# Changing an antibody against a ribosome silencing factor

The target is a ribosome silencing factor from Desulfonatronovibrio, possibly a single domain of it. The site takes in a loop rich in serine and aromatic residues, the face of several strands, and a second loop near the C-terminus. The binder is an antibody Fv.

Target sequence: MNDKPESLKKVNIILNNKLKMLGGLLSDKKARDILLFNVSNYSSVFEGIIVATAHGNRHCRALADHLLDEIKKQNLEYLGMEGYQEGEWILLDLNEIIIHLFTEETRLFYNLEGFWTKGSKIELTETPGTNS

Starting binder: VH: DVQLQESGPSLVKPSQTLSLTCSVTGDSIIRDFWSWIRKFPGNRLEYMGYVLGGPYNRYNPSLKSRISITRDTSKNQYYLDLNSVTTEDTATYYCANVELDYWGQGTLVTVSA VL: DIVLTQSPATLSVTPGNSVSLSCRASQSVSNNLHWYQQKSHESPRLLIKFASVSQSGIPSRFSGSGSGTDFTLSINSVETEDFGMYFCQQSKNRRITFGGGTKLEIK

Predicted starting complex, target first:
């Protein structure tokens, strides 16, 4: 009777692991205030969301470059990127995961994480599958 | 509770820009993402796009560069601009959140010479 | 784009009888398929989210089933207030599309 709940649990674990992996990369590259959200049980439109703060425009672009390298290495789906040239708000669209890289001033101005608070927040130190 | 209401002209001439406003009450627009949908004569629904704010929007490719969706958090409103309209843009226009669980009442816009 | 094909285009039913409305996707959308009702001169109303999750305030006579490419909205014991248009909708890859609709009308 519950085949869908079991299938969704496996999909959530895989998504959460991808979020943690990408969040870890951002942490290793000194991004600040990293937030990871799984909204797939709530939103029909979005699934995984990453928000992070860069120190400035150059760092924001560098974070995006590192993510692009990792996306290629891991053979992750990649649909595109916006805002790279300005470096104030860079969005990377991985289809199931949307990554928002901000400078601090731009992040405070747009306050996008307010939408995501309805979803499940994922901690970088969490073991996959132990905290749903 | 969240309520949405469209406002704007009911008649627009071909080649002009169709401009609509969605007024949101009951919550701040910063807490959600907002979209425009239209229903053509014959009951076909078309998703037009949504706004996240700032530089990021996602538009239906069929509308190419004709469409702009923007917001004003101080007025708690968001907007549709559709450039260079033709009679084929005659439709009922709805504002809605991105999850499509809150809809405005819809406003009929006729494009006619 | 994922095309959603709804059938039949028009379904005539006597109140009290049960009906099933079909939505077929051109490729798998998993369970990311949602159902709306739109009555004359009203905005669409979300009935079912994620193929089978009934929304708050929706009468229990409405139910949804299916996954992948084939989906069904069932209405048990149709009431006169149920007549109108029914649309399916999907959001895979954030490319939102709607089905062409099924008109439910009195026989």
């Amino acid at each position: 009777m519950n085949d869908k709940p079991e299938s969704l649990k496996k999909v959530n674990i895989i998504l959460n692991n991808k979020l943690k992996m990408l969040g870890g990369l951002l942490s290793d590259k000194k991004a600040r205030d990293i937030l990871l959200f799984n909204v797939s049980n709530y939103s029909s439109v979005f699934e995984g969301i990453i928000v992070a703060t860069a120190h400035g425009n150059r760092h924001c672009r560098a974070l995006a470059d590192h993510l692009l390298d990792e996306i290629k290495k891991q053979n992750l789906e990649y649909l595109g990127m916006e805002g790279y040239q300005e470096g104030e708000w860079i969005l990377l669209d991985l289809n199931e995961i949307i990554i928002h890289l901000f400078t601090e001033e731009t992040r405070l101005f747009y306050n996008l994480e307010g939408f995501w608070t309805k979803g499940s927040k994922i901690e970088l130190t969490e073991t996959p599958g132990t905290n749903s | 509770d969240v309520q949405l209401q469209e406002s704007g002209p009911s008649l627009v001439k071909p080649s002009q820009t169709l401009s609509l406003t969605c007024s949101v009450t009951g919550d701040s627009i910063i807490r959600d993402f907002w979209s425009w949908i239209r229903k053509f004569p014959g009951n076909r629904l078309e998703y037009m796009g949504y706004v996240l704010g700032g530089p990021y929007n996602r538009y239906n490719p069929s509308l190419k560069s004709r469409i702009s969706i923007t917001r004003d958090t101080s007025k708690n409103q968001y907007y549709l601009d559709l450039n260079s309209v033709t009679t084929e843009d005659t439709a009922t226009y709805y504002c809605a959140n991105v999850e499509l669980d809150y809809w405005g009442q819809g406003t009929l816009v006729t494009v006619s010479a | 784009d994922i095309v959603l094909t709804q059938s039949p285009a028009t379904l005539s039913v006597t109140p009290g009888n049960s009906v099933s409305l079909s939505c077929r996707a051109s490729q798998s959308v998993s369970n990311n398929l949602h159902w709306y009702q739109q009555k004359s001169h009203e905005s669409p109303r979300l009935l079912i989210k994620f193929a089978s999750v009934s929304q708050s305030g929706i009468p229990s006579r409405f139910s949804g089933s299916g996954s992948g490419t084939d989906f069904t909205l069932s209405i048990n014991s149709v009431e006169t207030e149920d007549f109108g248009m029914y649309f399916c909708q999907q959001s895979k890859n954030r490319r939102i599309t709607f089905g062409g609709g099924t008109k439910l009308e009195i026989k």

Binder residues carry H: for the heavy chain or L: for the light chain, numbered sequentially along each; residues without a prefix belong to the target. All structures, and all verdicts on binding, are computed rather than measured.

## Design 1: K to V at position L:92

L:K92, in CDR-L3, has no stable contact with the target. Is the valine variant predicted to bind more tightly than the starting design?

Result: No, predicted binding is essentially unchanged. Valine makes no lasting contact either, which probably explains the tie. The starting design stays.

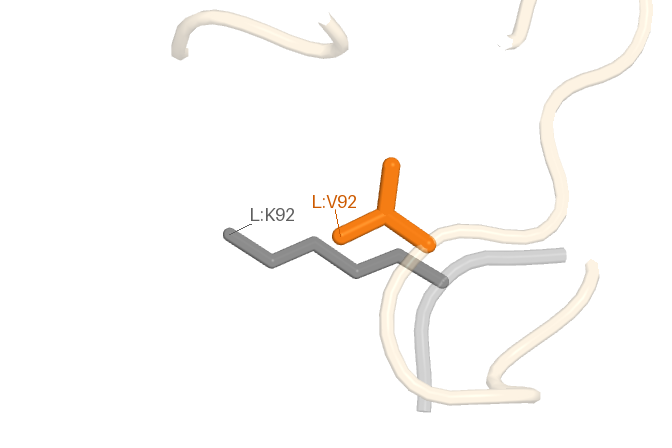
K to V at L:92, with no target residue near enough to draw; close-ups show old side chains in gray, new ones in orange and the target in blue. These views use one predicted model apiece and draw its polar contacts as dashes; the description keeps to bonds found in a majority of the models.

## Design 2: I to L at H:30, Y to N at H:50, Y to H at H:56, E to Q at H:99

H:I30 grazes Y110, and H:Y50 grazes F46. H:Y56 rests on E82, W89 and L91, while H:E99 hydrogen-bonds to S43 and S44. Is modelled binding preserved, improved or reduced?

Result: Greatly reduced. The variant cannot be placed reliably on the target. Losing two tyrosines and a charge may be too much, but their effects cannot be separated.

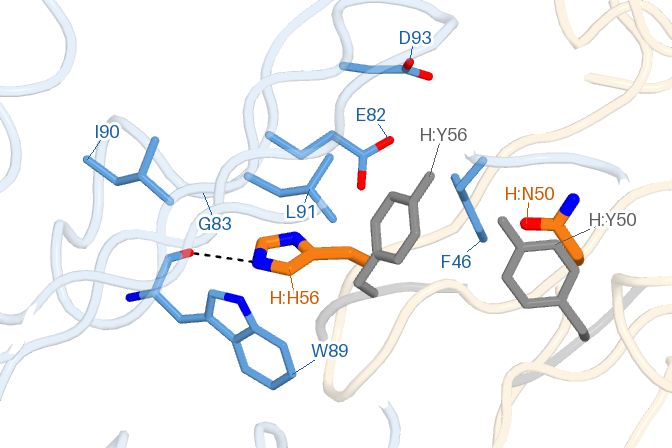
Y to H at H:56 and Y to N at H:50, with F46, E82, W89, L91 and D93.

## Design 3: G to D at H:53, E to D at H:99, R to L at L:94

H:G53 skims W89, and H:E99 bonds to S43 and S44. L:R94 lies against V45, F46 and I98 and forms a salt bridge with D93. Do these changes weaken or strengthen predicted binding?

Result: They weaken it sharply. H:D53 still only skims W89, and H:D99 keeps most of the serine bonds. L:L94 merely brushes L79 and N95, so the loss of arginine's reach and charge is a plausible cause.

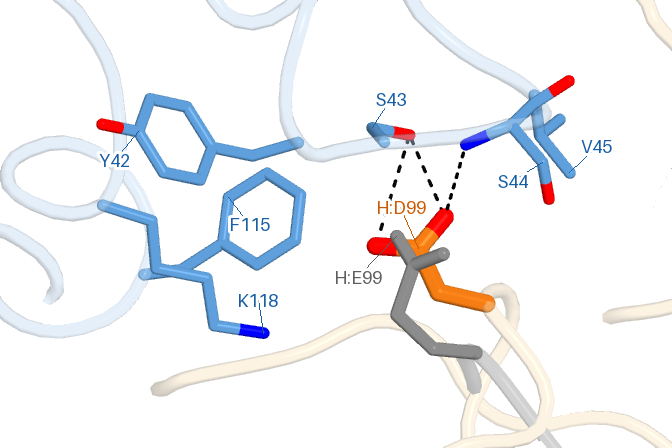
E to D at H:99, with Y42, S43, S44 and V45.

## Design 4: D to G at H:32, Y to N at H:56, S to Y at L:91, R to K at L:94

H:D32 touches F115; H:Y56 touches E82, W89 and L91; L:S91 touches V45. L:R94 meets V45, F46 and I98 and pairs with D93. Would these changes be expected to compromise the binder's hold?

Result: Yes, severely. No dependable binding position emerges, so there are no new contacts to explain the loss.

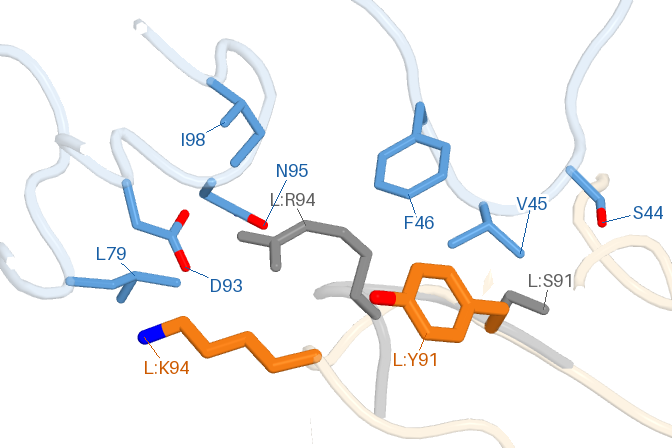
R to K at L:94 and S to Y at L:91, laid onto the earlier pose, with S44, V45, F46 and D93.

## Design 5: R to N at H:31, P to N at H:55, E to D at H:99

H:R31 lightly touches F115 and K118, H:P55 sits on W89, and H:E99 bonds to S43 and S44. Would these changes strengthen the modelled grip?

Result: Yes, and this becomes the best design so far. The binder shifts. H:N31 brushes G114, F115 and W116, the H:N55 backbone bonds to E82, and H:D99 bonds to S43 and the backbones of S44 and V45. H:I30 gains W89 and L112, and H:F33 trades F115 for I49. The new seating may account for the gain, though no single change can be credited.

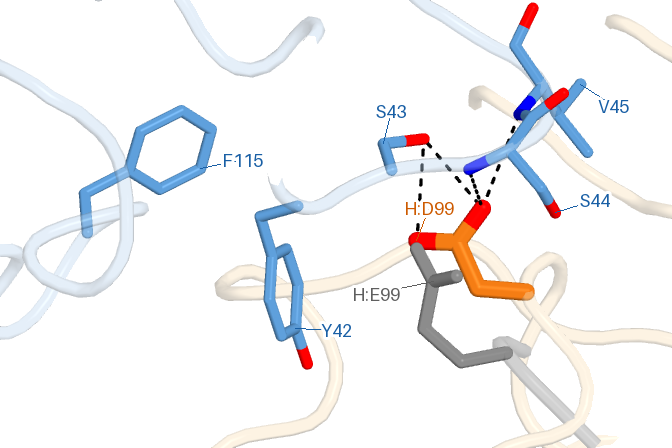
E to D at H:99, with Y42, S43, S44 and V45.

## Design 6: Y to I at position H:56

H:Y56, in CDR-H2, now lies across G80, M81, E82, L91 and D93, with hydrogen bonds to L79, G80, E82 and D93. Is the isoleucine variant predicted to bind more tightly than design 5?

Result: No, predicted binding is far weaker. Isoleucine touches only E82 and L91, and H:R58 loses its bond to N95. This partly polar strand surface probably needs tyrosine's broad ring and hydroxyl.

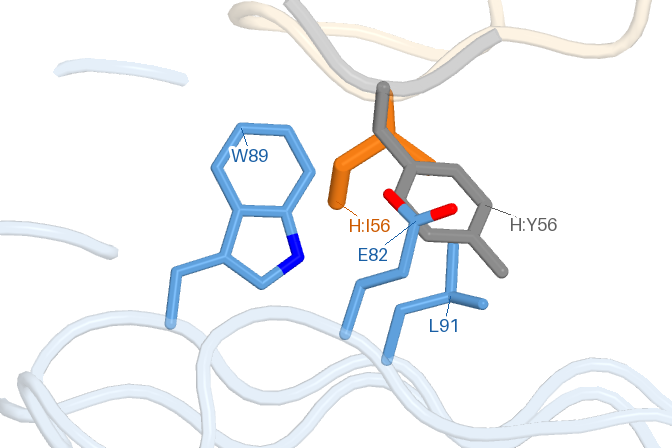
Y to I at H:56, the old binder laid onto the new pose, with E82, W89 and L91.

## Design 7: I to V at H:30, G to A at H:53, N to D at H:55

H:I30 contacts W89, Y110 and L112. H:G53 grazes E82 and L91, and the H:N55 backbone bonds to E82. Is computed binding preserved, improved or reduced?

Result: Much reduced. The shorter H:V30 misses L112, H:A53 adds no contact, and the bonds from H:54 and H:55 to E82 disappear. Acidic H:D55 may repel that glutamate.

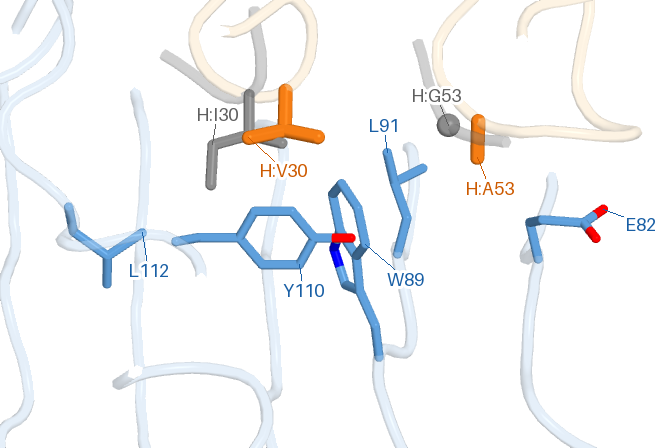
I to V at H:30 and G to A at H:53, with E82, W89, L91, Y110 and L112.

## Design 8: F to L at H:33, D to A at H:99, K to F at L:49, S to V at L:91

H:F33 nestles among F46, I49, I98, H100 and W116. H:D99, L:K49 and L:S91 all hydrogen-bond to the Y42–V45 loop. Do these changes weaken or strengthen predicted binding?

Result: They weaken it greatly, and the model finds no convincing placement. Removing three polar partners of one loop, plus a well-packed ring, probably leaves too little anchorage.

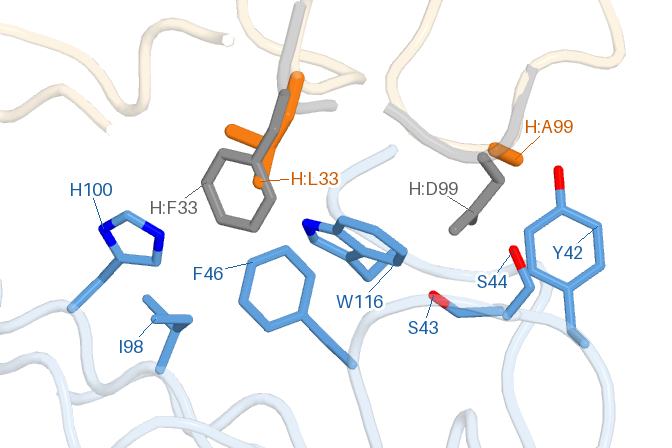
F to L at H:33 and D to A at H:99, laid onto the earlier pose, with S43, S44, F46, H100 and W116.

## Design 9: F to H at H:33, G to L at H:53, R to N at H:58

H:F33 occupies the pocket between F46 and W116, and H:G53 grazes E82 and L91. H:R58 pairs with D93 and bonds to the N95 backbone. Would these changes be expected to compromise the hold?

Result: Yes, badly. H:H33 keeps only F46, and H:N58 loses steady contact. H:L53 reaches W89, but H:I30 leaves it. Histidine may be too polar for the pocket, and asparagine cannot form a salt bridge.

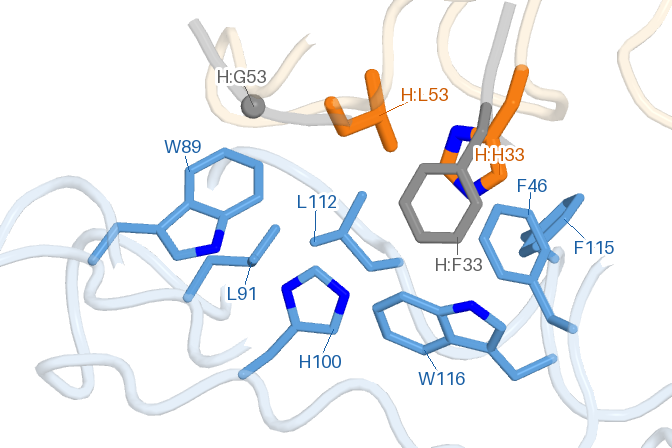
F to H at H:33 and G to L at H:53, with F46, W89, L91 and W116.

## Design 10: S to A at position L:91

L:S91, in CDR-L3, rests on S44 and bonds to its backbone. Would alanine strengthen the modelled grip?

Result: Yes, making this the best design so far. Alanine still rests on S44 but gives up the bond, and H:F33 loses H100. The contacts do not explain the gain; perhaps the hydroxyl costs more to bury than its bond returns.

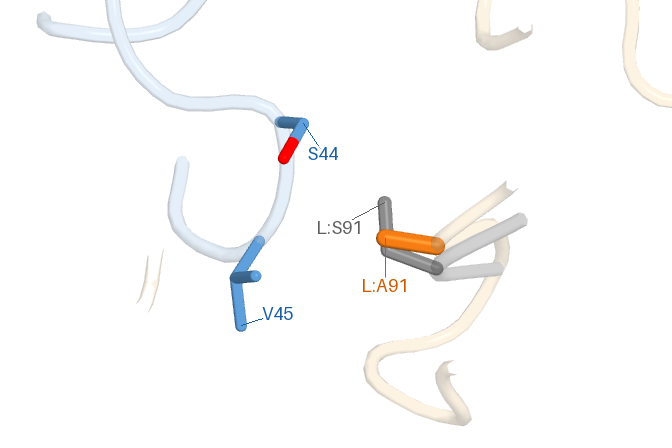
S to A at L:91, with S44 and V45.

## Design 11: L to M at H:52, Y to V at H:56, D to V at H:101, F to I at L:50

H:L52 touches F46, H:Y56 spans the strands from L79 to D93, and H:D101 bonds to Y42. L:F50 covers N41, Y42 and S44. Is this variant predicted to bind more tightly than design 10?

Result: No, predicted binding is far weaker. The binder moves, and although H:M52 adds H100, H:V56 touches only W89, while H:V101 and L:I50 make no stable contact. As in design 6, a branched aliphatic side chain seems a poor substitute for H:Y56.

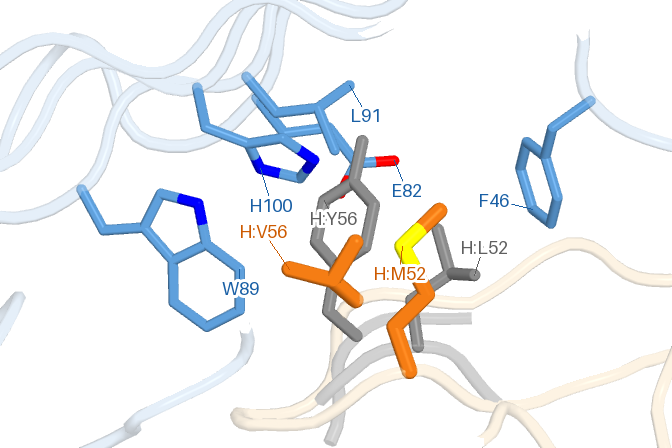
Y to V at H:56 and L to M at H:52, the old binder laid onto the new pose, with F46, W89 and H100.

## Design 12: N to D at H:31, D to V at H:32, G to S at H:53

H:N31 rests on F115, H:D32 grazes W116, and H:G53 grazes E82 and L91. Is modelled binding preserved, improved or reduced?

Result: Heavily reduced. H:D31 keeps F115, H:V32 finds L112 and H:S53 finds W89. However, H:I30 loses W89, H:F33 loses I49 and H:Y50 loses V45. The new contacts may come at the cost of better established ones.

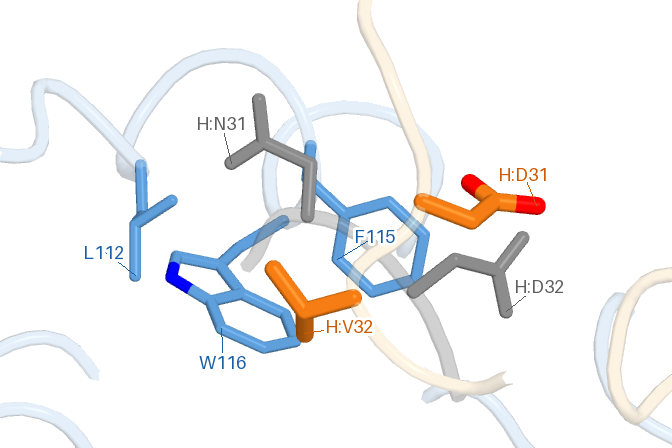
N to D at H:31 and D to V at H:32, with L112, F115 and W116.

## Design 13: F to Y at H:33, G to L at H:54, D to E at H:101, K to V at L:92

H:F33 contacts F46, I49, I98 and W116. The H:G54 backbone bonds to E82, H:D101 bonds to Y42, and L:K92 has no stable contact. Do these changes weaken or strengthen predicted binding?

Result: They strengthen it, giving a new best design so far. H:Y33 adds packing against F115 and H100 and a hydrogen bond to H100, which suits a hydrophobic pocket containing one polar residue. H:L54 and H:E101 keep their bonds while adding packing on W89 and Y42, respectively. L:V92 still contacts nothing steadily and was neutral alone, so the gain probably lies among the heavy-chain changes.

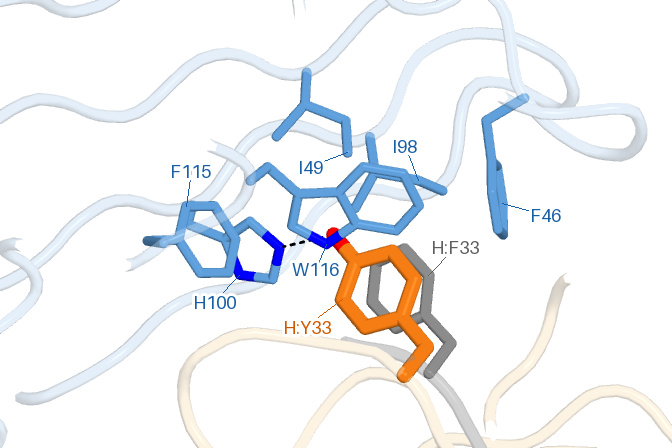
F to Y at H:33, with F46, I49, I98, H100, F115 and W116.

## Design 14: A to Q at position L:91

L:A91 rests on S44. Would glutamine be expected to compromise the hold?

Result: Unlikely; the predicted hold stays about the same. Glutamine leans on V45 instead, apparently an even trade. Design 13 is kept.

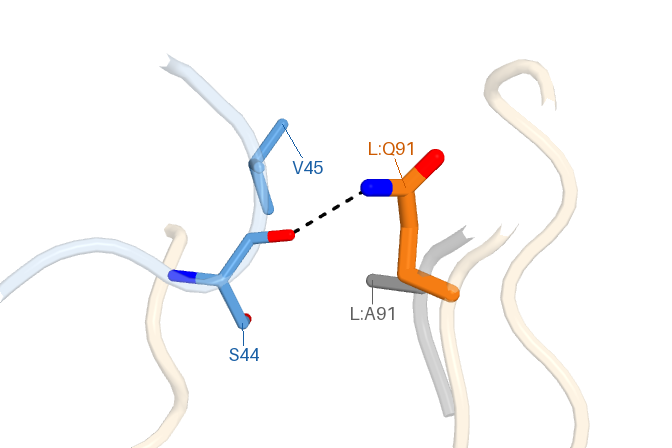
A to Q at L:91, with S44 and V45.

## Design 15: Y to F at H:33, G to P at H:53, V to A at L:53, A to S at L:91

H:Y33 fills its pocket and bonds to H100. H:G53 grazes E82, W89 and L91, L:V53 has no stable contact, and L:A91 touches S44. Would these changes strengthen the modelled grip?

Result: No, they weaken it. H:F33 retains only F46 and F115. H:P53 meets W89, while H:I30 loses both W89 and L112. L:S91 touches S44 and V45, and L:A53 stays clear. Undoing two changes from earlier gains may contribute, as may the rigid proline.

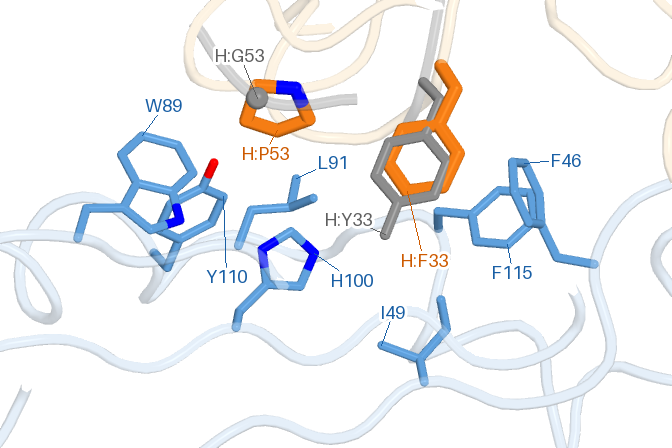
Y to F at H:33 and G to P at H:53, with F46, I49, W89, H100 and F115.

## Design 16: L to F at H:52, D to L at H:99, F to N at L:50

H:L52 touches F46, H:D99 bonds to S43 and S44, and L:F50 covers N41, Y42 and S44. Is this variant predicted to bind more tightly than design 13?

Result: No, predicted binding is much weaker. H:F52 turns to L91, D93 and I98. H:L99 lies against Y42 and S43 without hydrogen bonds, and L:N50 only grazes N41. The serine loop loses both an acidic partner and an aromatic cover, a likely cause.

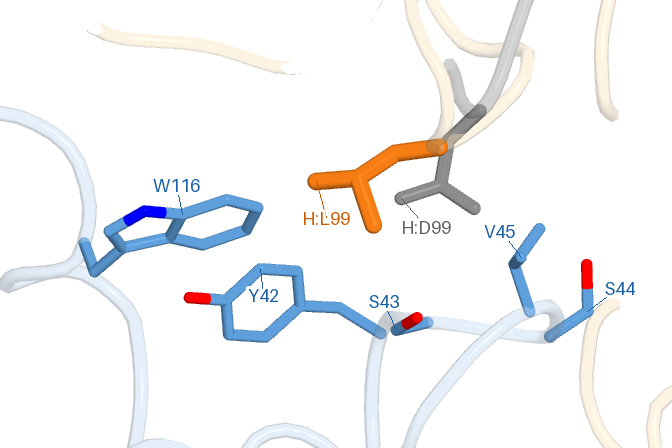
D to L at H:99, with Y42, S43, S44 and V45.

## The best design overall

Design 13, which carries the changes from designs 5 and 10 as well as its own, is predicted to bind far better than the start, with a confidently modelled interface.

Final binder: VH: DVQLQESGPSLVKPSQTLSLTCSVTGDSIINDYWSWIRKFPGNRLEYMGYVLGLNYNRYNPSLKSRISITRDTSKNQYYLDLNSVTTEDTATYYCANVDLEYWGQGTLVTVSA VL: DIVLTQSPATLSVTPGNSVSLSCRASQSVSNNLHWYQQKSHESPRLLIKFASVSQSGIPSRFSGSGSGTDFTLSINSVETEDFGMYFCQQAVNRRITFGGGTKLEIK

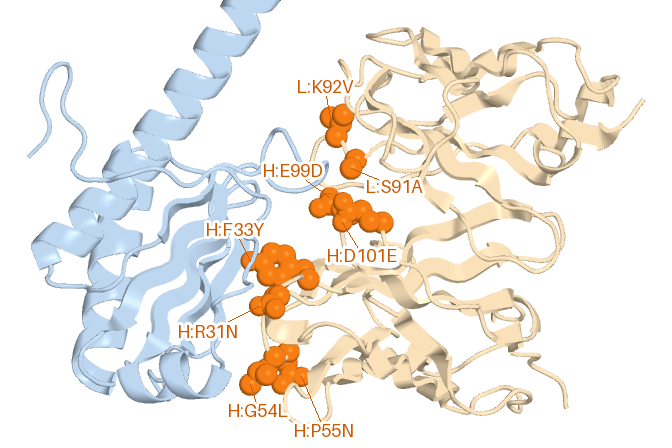
The final complex, with the target in pale blue, the binder in pale orange and changed side chains as orange spheres.

## What this target wants

On the strands, the predictions favor tyrosine at H:56, whose replacement alone is very costly, beside arginine at H:58 to pair with D93. Backbone bonds from H:54 and H:55 hold E82, and hydrophobic H:I30 and H:L54 cover W89. In the F46–W116 pocket they favor an aromatic ring at H:33, with tyrosine able to bond to H100, while H:N31 bonds to the F115 and W116 backbone.

At the Y42–V45 loop, they favor acidic side chains at H:99 and H:101, lysine at L:49 and phenylalanine at L:50. Alanine is preferred to serine at L:91, glutamine does about as well as alanine, and L:92 matters little.

The predictions argue against stripping these rings and hydrogen bonds or placing an acid next to E82. They also suggest keeping H:G53 and L:R94, since every design replacing either loses ground. Apart from H:56, L:91 and L:92, these preferences rest on contacts and combined changes, so they are less certain.